# Mutating a minibinder against TusB

Target, Protein TusB from Aliivibrio: MLHILTKVENLQTVRMNELPINKESDRVLLTKDCVYAGINDHKDHSVILSFKQCYILQEDAEARGVLSLINNKIQLVNYSSFVVLTQEHSPTVTW

Starting binder, 78 residues: SLLKIAKEFDKHPPALEELADEIIANGGSEKAAKKLLKEIKKKNPDFDIDVDSEEFEKDLKDMIRFIYILFGPVHPPQ

Modelled complex:
Amino acid sequence: MLHILTKVENLQTVRMNELPINKESDRVLLTKDCVYAGINDHKDHSVILSFKQCYILQEDAEARGVLSLINNKIQLVNYSSFVVLTQEHSPTVTW
Amino acid sequence: SLLKIAKEFDKHPPALEELADEIIANGGSEKAAKKLLKEIKKKNPDFDIDVDSEEFEKDLKDMIRFIYILFGPVHPPQ
Repeated sequence: MLHILTKVENLQTVRMNELPINKESDRVLLTKDCVYAGINDHKDHSVILSFKQCYILQEDAEARGVLSLINNKIQLVNYSSFVVLTQEHSPTVTW
Repeated sequence: SLLKIAKEFDKHPPALEELADEIIANGGSEKAAKKLLKEIKKKNPDFDIDVDSEEFEKDLKDMIRFIYILFGPVHPPQ
């Protein structure tokens, strides 16, 4: 399953383990304001890195000026890479 | 294929966001989406999308679904 995180308040829900998320098989994509969790000093950064692989939408990180600050363990994806993710990790859920 | 369409939008990322806003505003109409993509192609002649091809007609529904996944209303779990 691919979890697309869009709302910052839902990052806390993931941290509190209130969602049925398998951190080994599921993947997370940070979008919109959630891209800030890709930076080492963010309070939710550690839970994001607990997933086997985490991704950030490049367009949203560039728009927010944080692209150079993203932890190198987090993979940047553009629109074509996002399509591949949705095909490899279906179904998708947007938060 | 949808992947080819996404690769063309990687050339002009803001064009996809504008298209998505208008498609969602039109309720995901396939007819409206085709018309809007034709307008984007006029503005961006480097787009290599054949909007009149049989391949594109098959991909149109998938393109609209892709747009809703990335730009559509947020669906928190219930």

The site includes a helical face of the target bearing Y79, S80, F82 and V83, neighboring L57, the acidic pair E59 and D60, and a strand from T92 to W95. Binder helices 1, 2 and 4 gather around target Y79, while the binder's C-terminal loop meets the strand.

All structures and binding effects here are computed from modelled interfaces, not measured.

## Round 1: V74N+P76L

In the binder's loop, V74 rests against target T6, K7, T94 and W95, while P76 has no stable contact. Following V74N+P76L, the binder is predicted to bind about as tightly as the starting design, which remains the running best.

N74 touches only target K7, and L76 finds no partner. Binder H75 loses its backbone hydrogen bond to target T94, and binder P77 leaves target L19 and W95. These loop contacts may contribute little in this design.

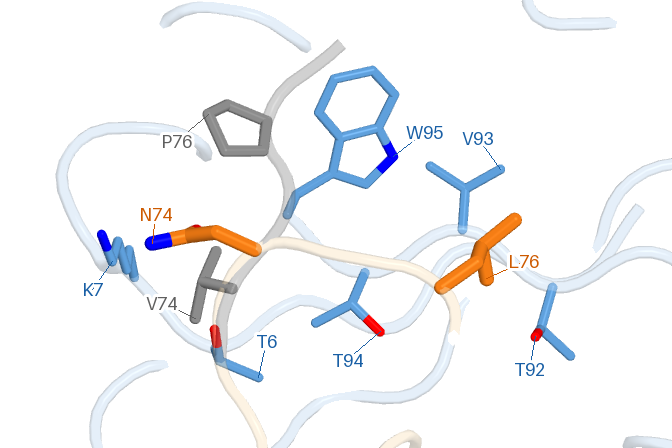
V74N+P76L near target T6, K7, T94 and W95, with old side chains gray, new ones orange and target residues blue. Here and below, any dashes link polar atoms that lie close in one sampled model; a bond that most other predictions lack is treated as absent in the text.

## Round 2: F71Y

Binder F71, in helix 4, lies against target Y79. When introduced, F71Y improves predicted binding and is carried forward.

Y71 contacts target T31 and K32 and hydrogen-bonds to target D60. Binder F9 now reaches target Y79 and binder E17 forms a salt bridge with target R64, although the backbone bond from binder H75 disappears. The added hydroxyl probably lets the ring engage the site's polar rim.

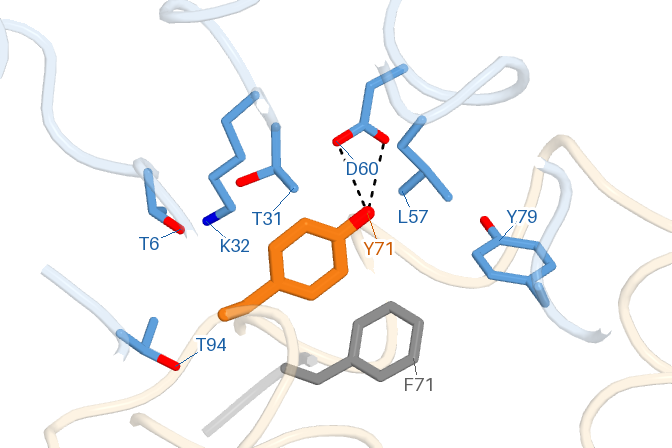
F71Y with target T31, K32, D60 and Y79.

## Round 3: D10E

Binder D10, in helix 1, touches target N78 and Y79 and hydrogen-bonds to the target's S80 side chain and Y79 and S80 backbone. The modelled complex bearing D10E is likely no tighter or looser than the running best, so D10 stays.

E10 keeps both bonds to target S80 but gives up target N78 and the Y79 backbone bond. Either acid sits near the like charge of target E59, and either seems adequate here.

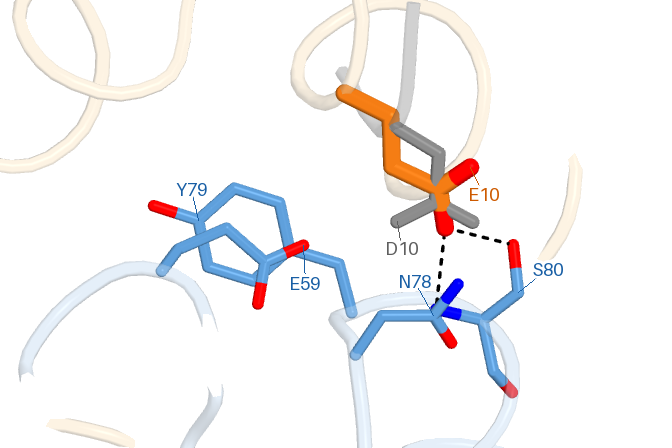
D10E with target E59, N78, Y79 and S80.

## Round 4: L3K

Binder L3, in helix 1, leans on target S80 and V83. The predicted affinity conferred by L3K roughly equals that of the running best, and the mutation is dropped.

K3 only grazes target V83 and Q87, while binder A6 gains contact with target S80. That shift and lysine's long hydrocarbon stem may make up for the leucine.

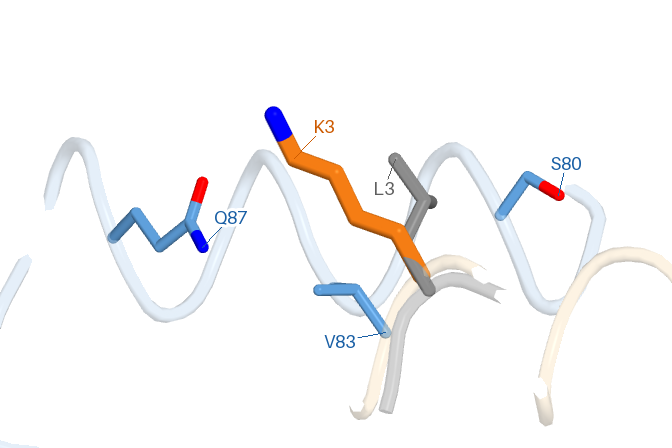
L3K with target S80, V83 and Q87.

## Round 5: K7S

Binder K7, in helix 1, just brushes target S80. As a result of K7S, computed affinity is neither gained nor lost, and the running best stands.

S7 makes the same faint contact, suggesting a peripheral position where length and charge matter little.

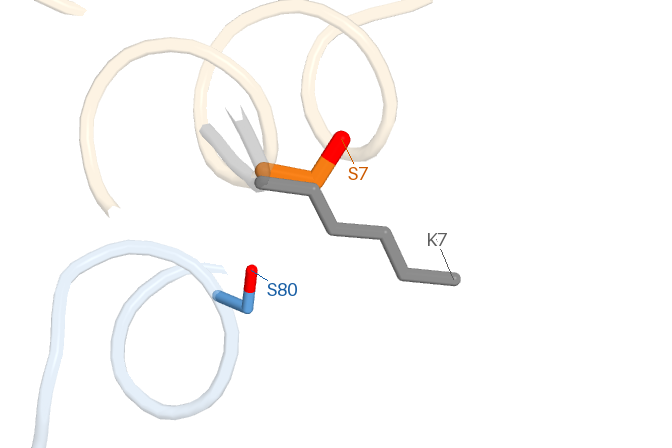
K7S beside target S80.

## Round 6: D10E+L16V

Binder D10 engages target N78, Y79 and S80, and binder L16, in helix 2, touches target Y79. Following D10E+L16V, the binder is expected to bind more tightly and becomes the running best.

E10 hydrogen-bonds to target N78 as well as S80, and V16 still meets target Y79. Since D10E alone is neutral in round 3, the gain points to L16V or to the pairing. The smaller valine may give the longer glutamate room to settle.

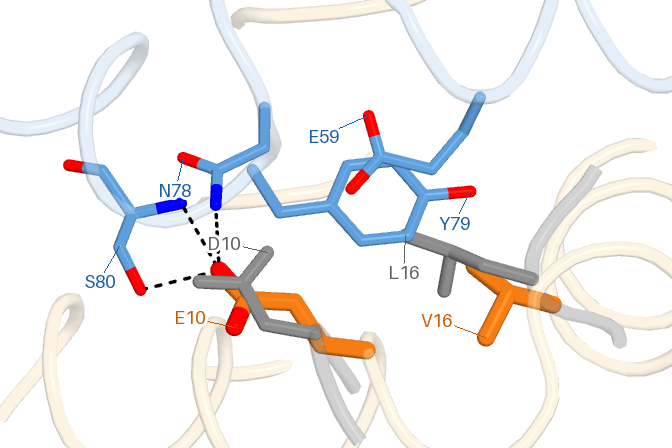
D10E+L16V with target E59, N78, Y79 and S80.

## Round 7: I69L

Binder I69, in helix 4, contacts target F82 and hydrogen-bonds through its backbone to target T94. On its own, I69L has essentially no effect on predicted binding and is set aside.

L69 preserves both interactions, though binder L70 loses a backbone bond to target T6. The two hydrophobic isomers appear interchangeable here.

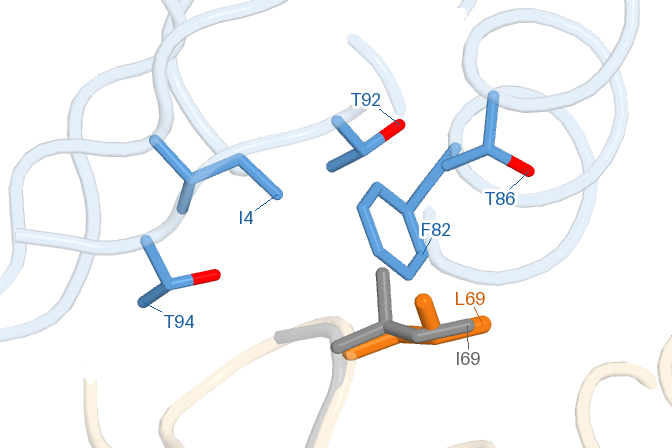
I69L with target F82, T92 and T94.

## Round 8: F66M+I69L+V74P

Binder F66, in helix 4, covers target Y79, F82 and V83. Binder I69 meets target F82 and T94, and binder V74 now only skims target T94. The modelled complex bearing all three mutations is likely tighter than the running best, and they are kept.

M66 covers the same patch, L69 adds target T92, and P74 settles against target K7 and W95. Binder Y71 hydrogen-bonds to target Y79, and binder H75 regains its backbone bond to target T94, while salt bridges to target K32 and R64 disappear. Flexible methionine may fit better and proline may steady the loop, but this round cannot separate their effects.

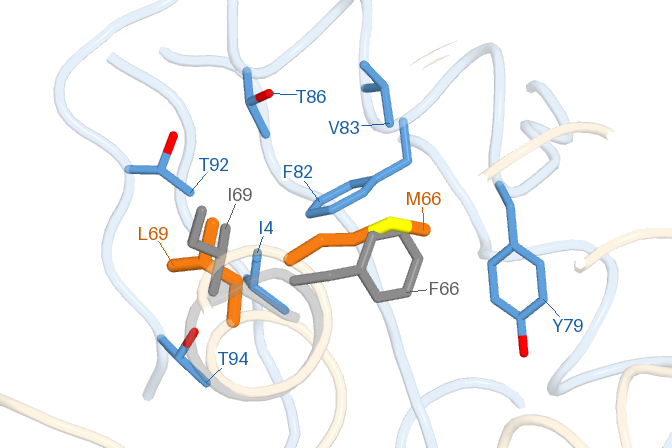
F66M+I69L with target Y79, F82, V83, T92 and T94.

## Round 9: H75L

In the binder's loop, H75 pairs backbone to backbone with target T94. The predicted affinity conferred by H75L trails that of the running best, so histidine stays.

L75 keeps that bond, salt bridges to target K32 and R64 return, and binder A6 leaves target S80. These contacts do not readily explain the decline.

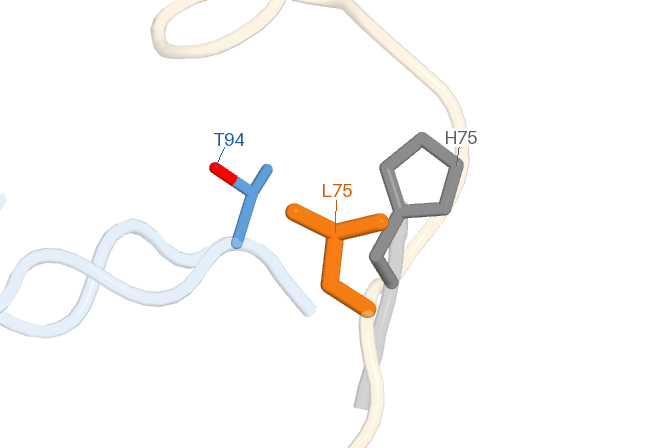
H75L beside target T94.

## Round 10: E10K+R65N+P77R

Binder E10 hydrogen-bonds to target N78 and S80. R65, in binder helix 4, grazes target T92, and P77, in the binder's loop, rests on target V93 and W95. As a result of E10K+R65N+P77R, much predicted affinity is lost, and the set is discarded.

The variant cannot be placed reliably on the target. Lysine cannot accept hydrogen bonds as glutamate does, and arginine may disturb the loop's packing, but no single mutation can be blamed.

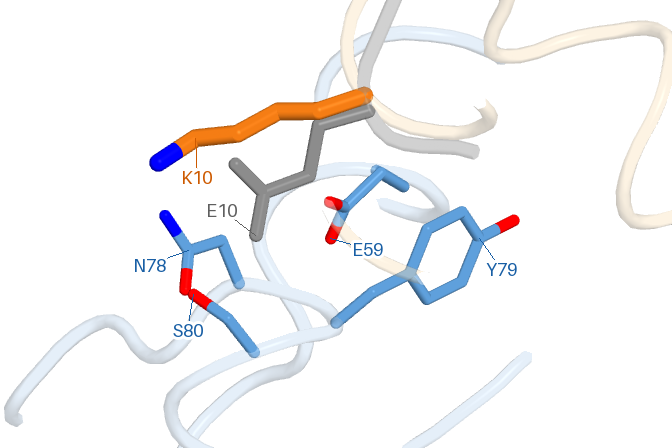
E10K, overlaid on the earlier design's pose, with target E59, N78, Y79 and S80.

## Round 11: L2H+L70D+H75Y

Binder L2, in helix 1, touches target V83. Binder L70, in helix 4, nestles among target L57, Y79 and F82, and binder H75 bonds to the target T94 backbone. Introduced together, these mutations severely impair predicted binding and are not kept.

No dependable bound arrangement emerges. Placing aspartate's charge in a hydrophobic patch is a plausible cause, though the other mutations may contribute.

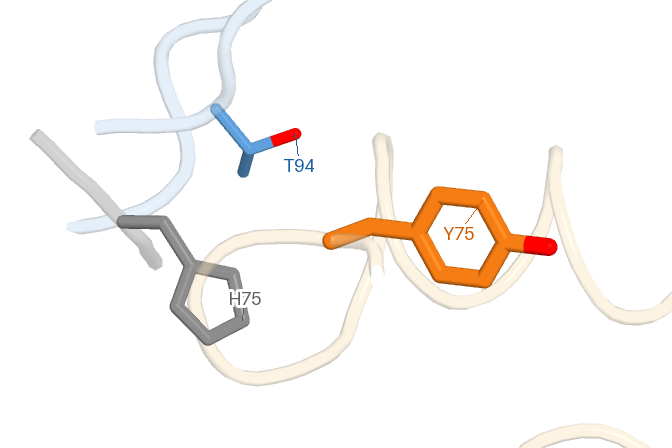
H75Y, overlaid on the earlier design's pose, beside target T94.

## Round 12: E10D+L70F+Y71F

Binder E10 bonds to target N78 and S80, binder L70 contacts target L57, Y79 and F82, and binder Y71 hydrogen-bonds to target Y79. The modelled complex bearing E10D+L70F+Y71F is likely far looser than the running best, which stands.

D10 and F70 keep their predecessors' partners. F71 touches target Y79 without the hydrogen bond, and binder M66 loses contact with that tyrosine. Crowding by F70, the missing hydroxyl and the shorter acid could each play a part.

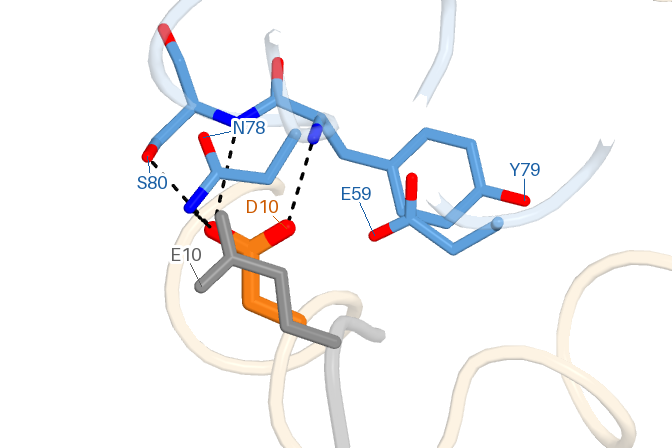
E10D with target E59, N78, Y79 and S80.

## Round 13: L70Q+Y71H

Binder L70 occupies the patch formed by target L57, Y79 and F82, and binder Y71 bonds to target Y79. The computed affinity conferred by L70Q+Y71H falls far below that of the running best, so neither is kept.

The modelled placement is too uncertain to read contacts from. Polar glutamine probably suits the patch poorly, and histidine may lack tyrosine's reach, but neither is tested alone.

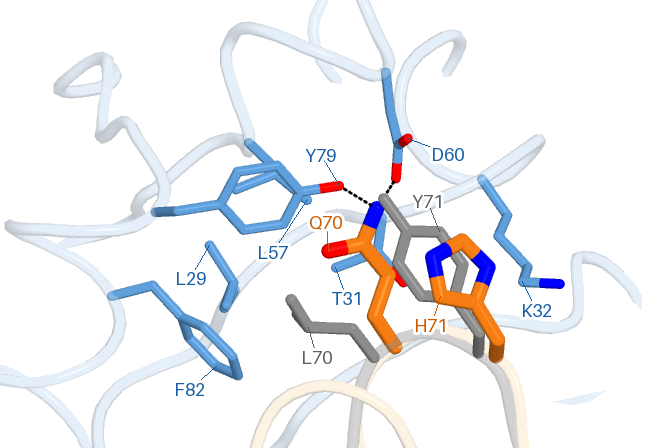
L70Q+Y71H, overlaid on the earlier design's pose, with target L57, D60, Y79 and F82.

## Round 14: L3A

Binder L3 lies against target S80. As a result of L3A, predicted affinity is lost, and leucine stays.

A3 makes no lasting contact, and polar contacts gained elsewhere with target T31, K32 and R64 apparently do not compensate. Since an earlier design tolerates lysine here, side-chain length may matter more than strict hydrophobicity.

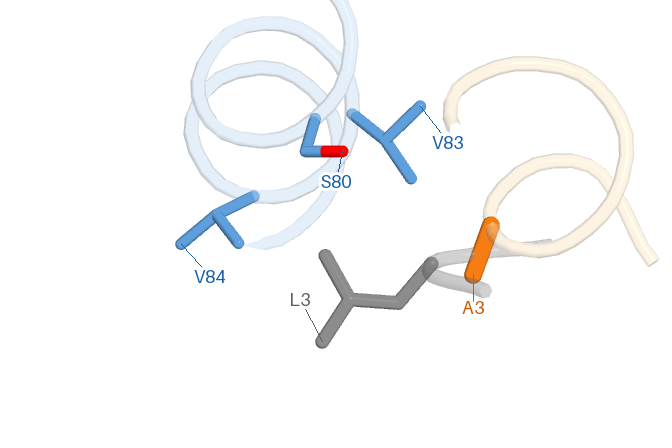
L3A with target S80, V83 and V84.

## Round 15: E10D

Binder E10 hydrogen-bonds to target N78 and S80 and touches target Y79. Following E10D, the binder is predicted to bind less tightly, so glutamate stays.

D10 retains these partners and even adds a bond to the target Y79 backbone, so the contacts do not explain the loss. Given the tie in round 3, the preference for glutamate seems to depend on its surroundings, possibly binder V16.

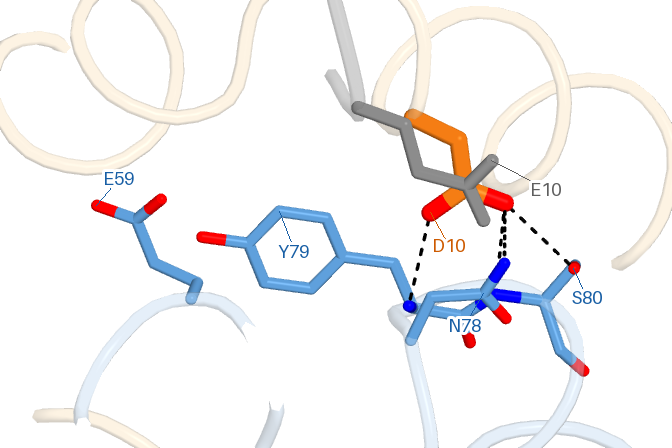
E10D near target E59, N78, Y79 and S80.

## Round 16: E10D+M66F

Binder E10 engages target N78, Y79 and S80, while binder M66 covers target Y79, F82 and V83. When introduced, E10D+M66F greatly impairs predicted binding and is discarded.

Both new residues keep the same partners. The drop exceeds that of E10D alone, suggesting that methionine fits this setting better than the rigid ring, although the contacts do not show why.

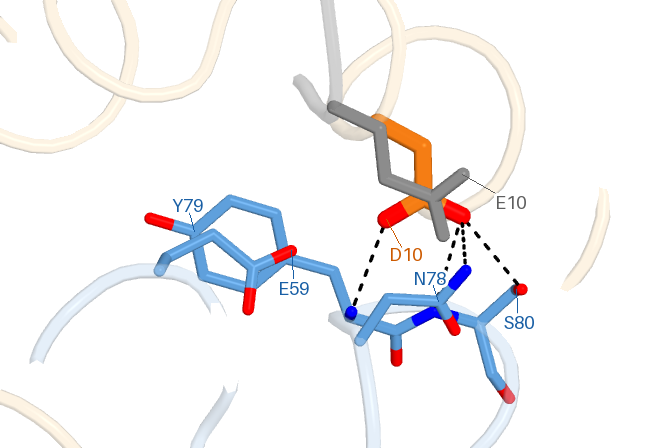
E10D alongside target E59, N78, Y79 and S80.

## The final design and the target's preferences

The overall best comes from round 8 and carries D10E+L16V+F66M+I69L+F71Y+V74P. It is predicted to bind far better than the starting design, with a confidently modelled interface.

Final sequence: SLLKIAKEFEKHPPAVEELADEIIANGGSEKAAKKLLKEIKKKNPDFDIDVDSEEFEKDLKDMIRMIYLLYGPPHPPQ

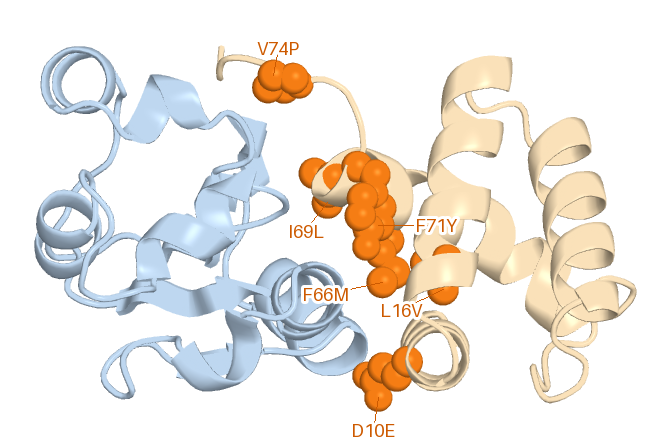
The final complex, with the target pale blue, the binder pale orange and side chains that differ from the start as orange spheres.

The predictions favor a binder that surrounds target Y79 and covers target L57, F82 and V83 with hydrophobic side chains. Binder M66 and L70 are central, supported by L2, A6, F9, V16 and leucine or isoleucine at 69. Around this core, they favor hydrogen-bonding groups: binder E10 for target N78 and S80, alongside V16, and binder Y71 for target D60 or Y79. Binder position 3 appears to need a long side chain. In the favored loop, binder P74 and P77 meet target W95 while binder H75 pairs with the target strand.

The predictions disfavor alanine at binder position 3, leucine at 75 and, in the final setting, aspartate at 10, especially with phenylalanine at 66. Lysine at 10 and charged, polar or aromatic replacements for binder L70 also look best avoided, though that evidence comes only from combined mutations.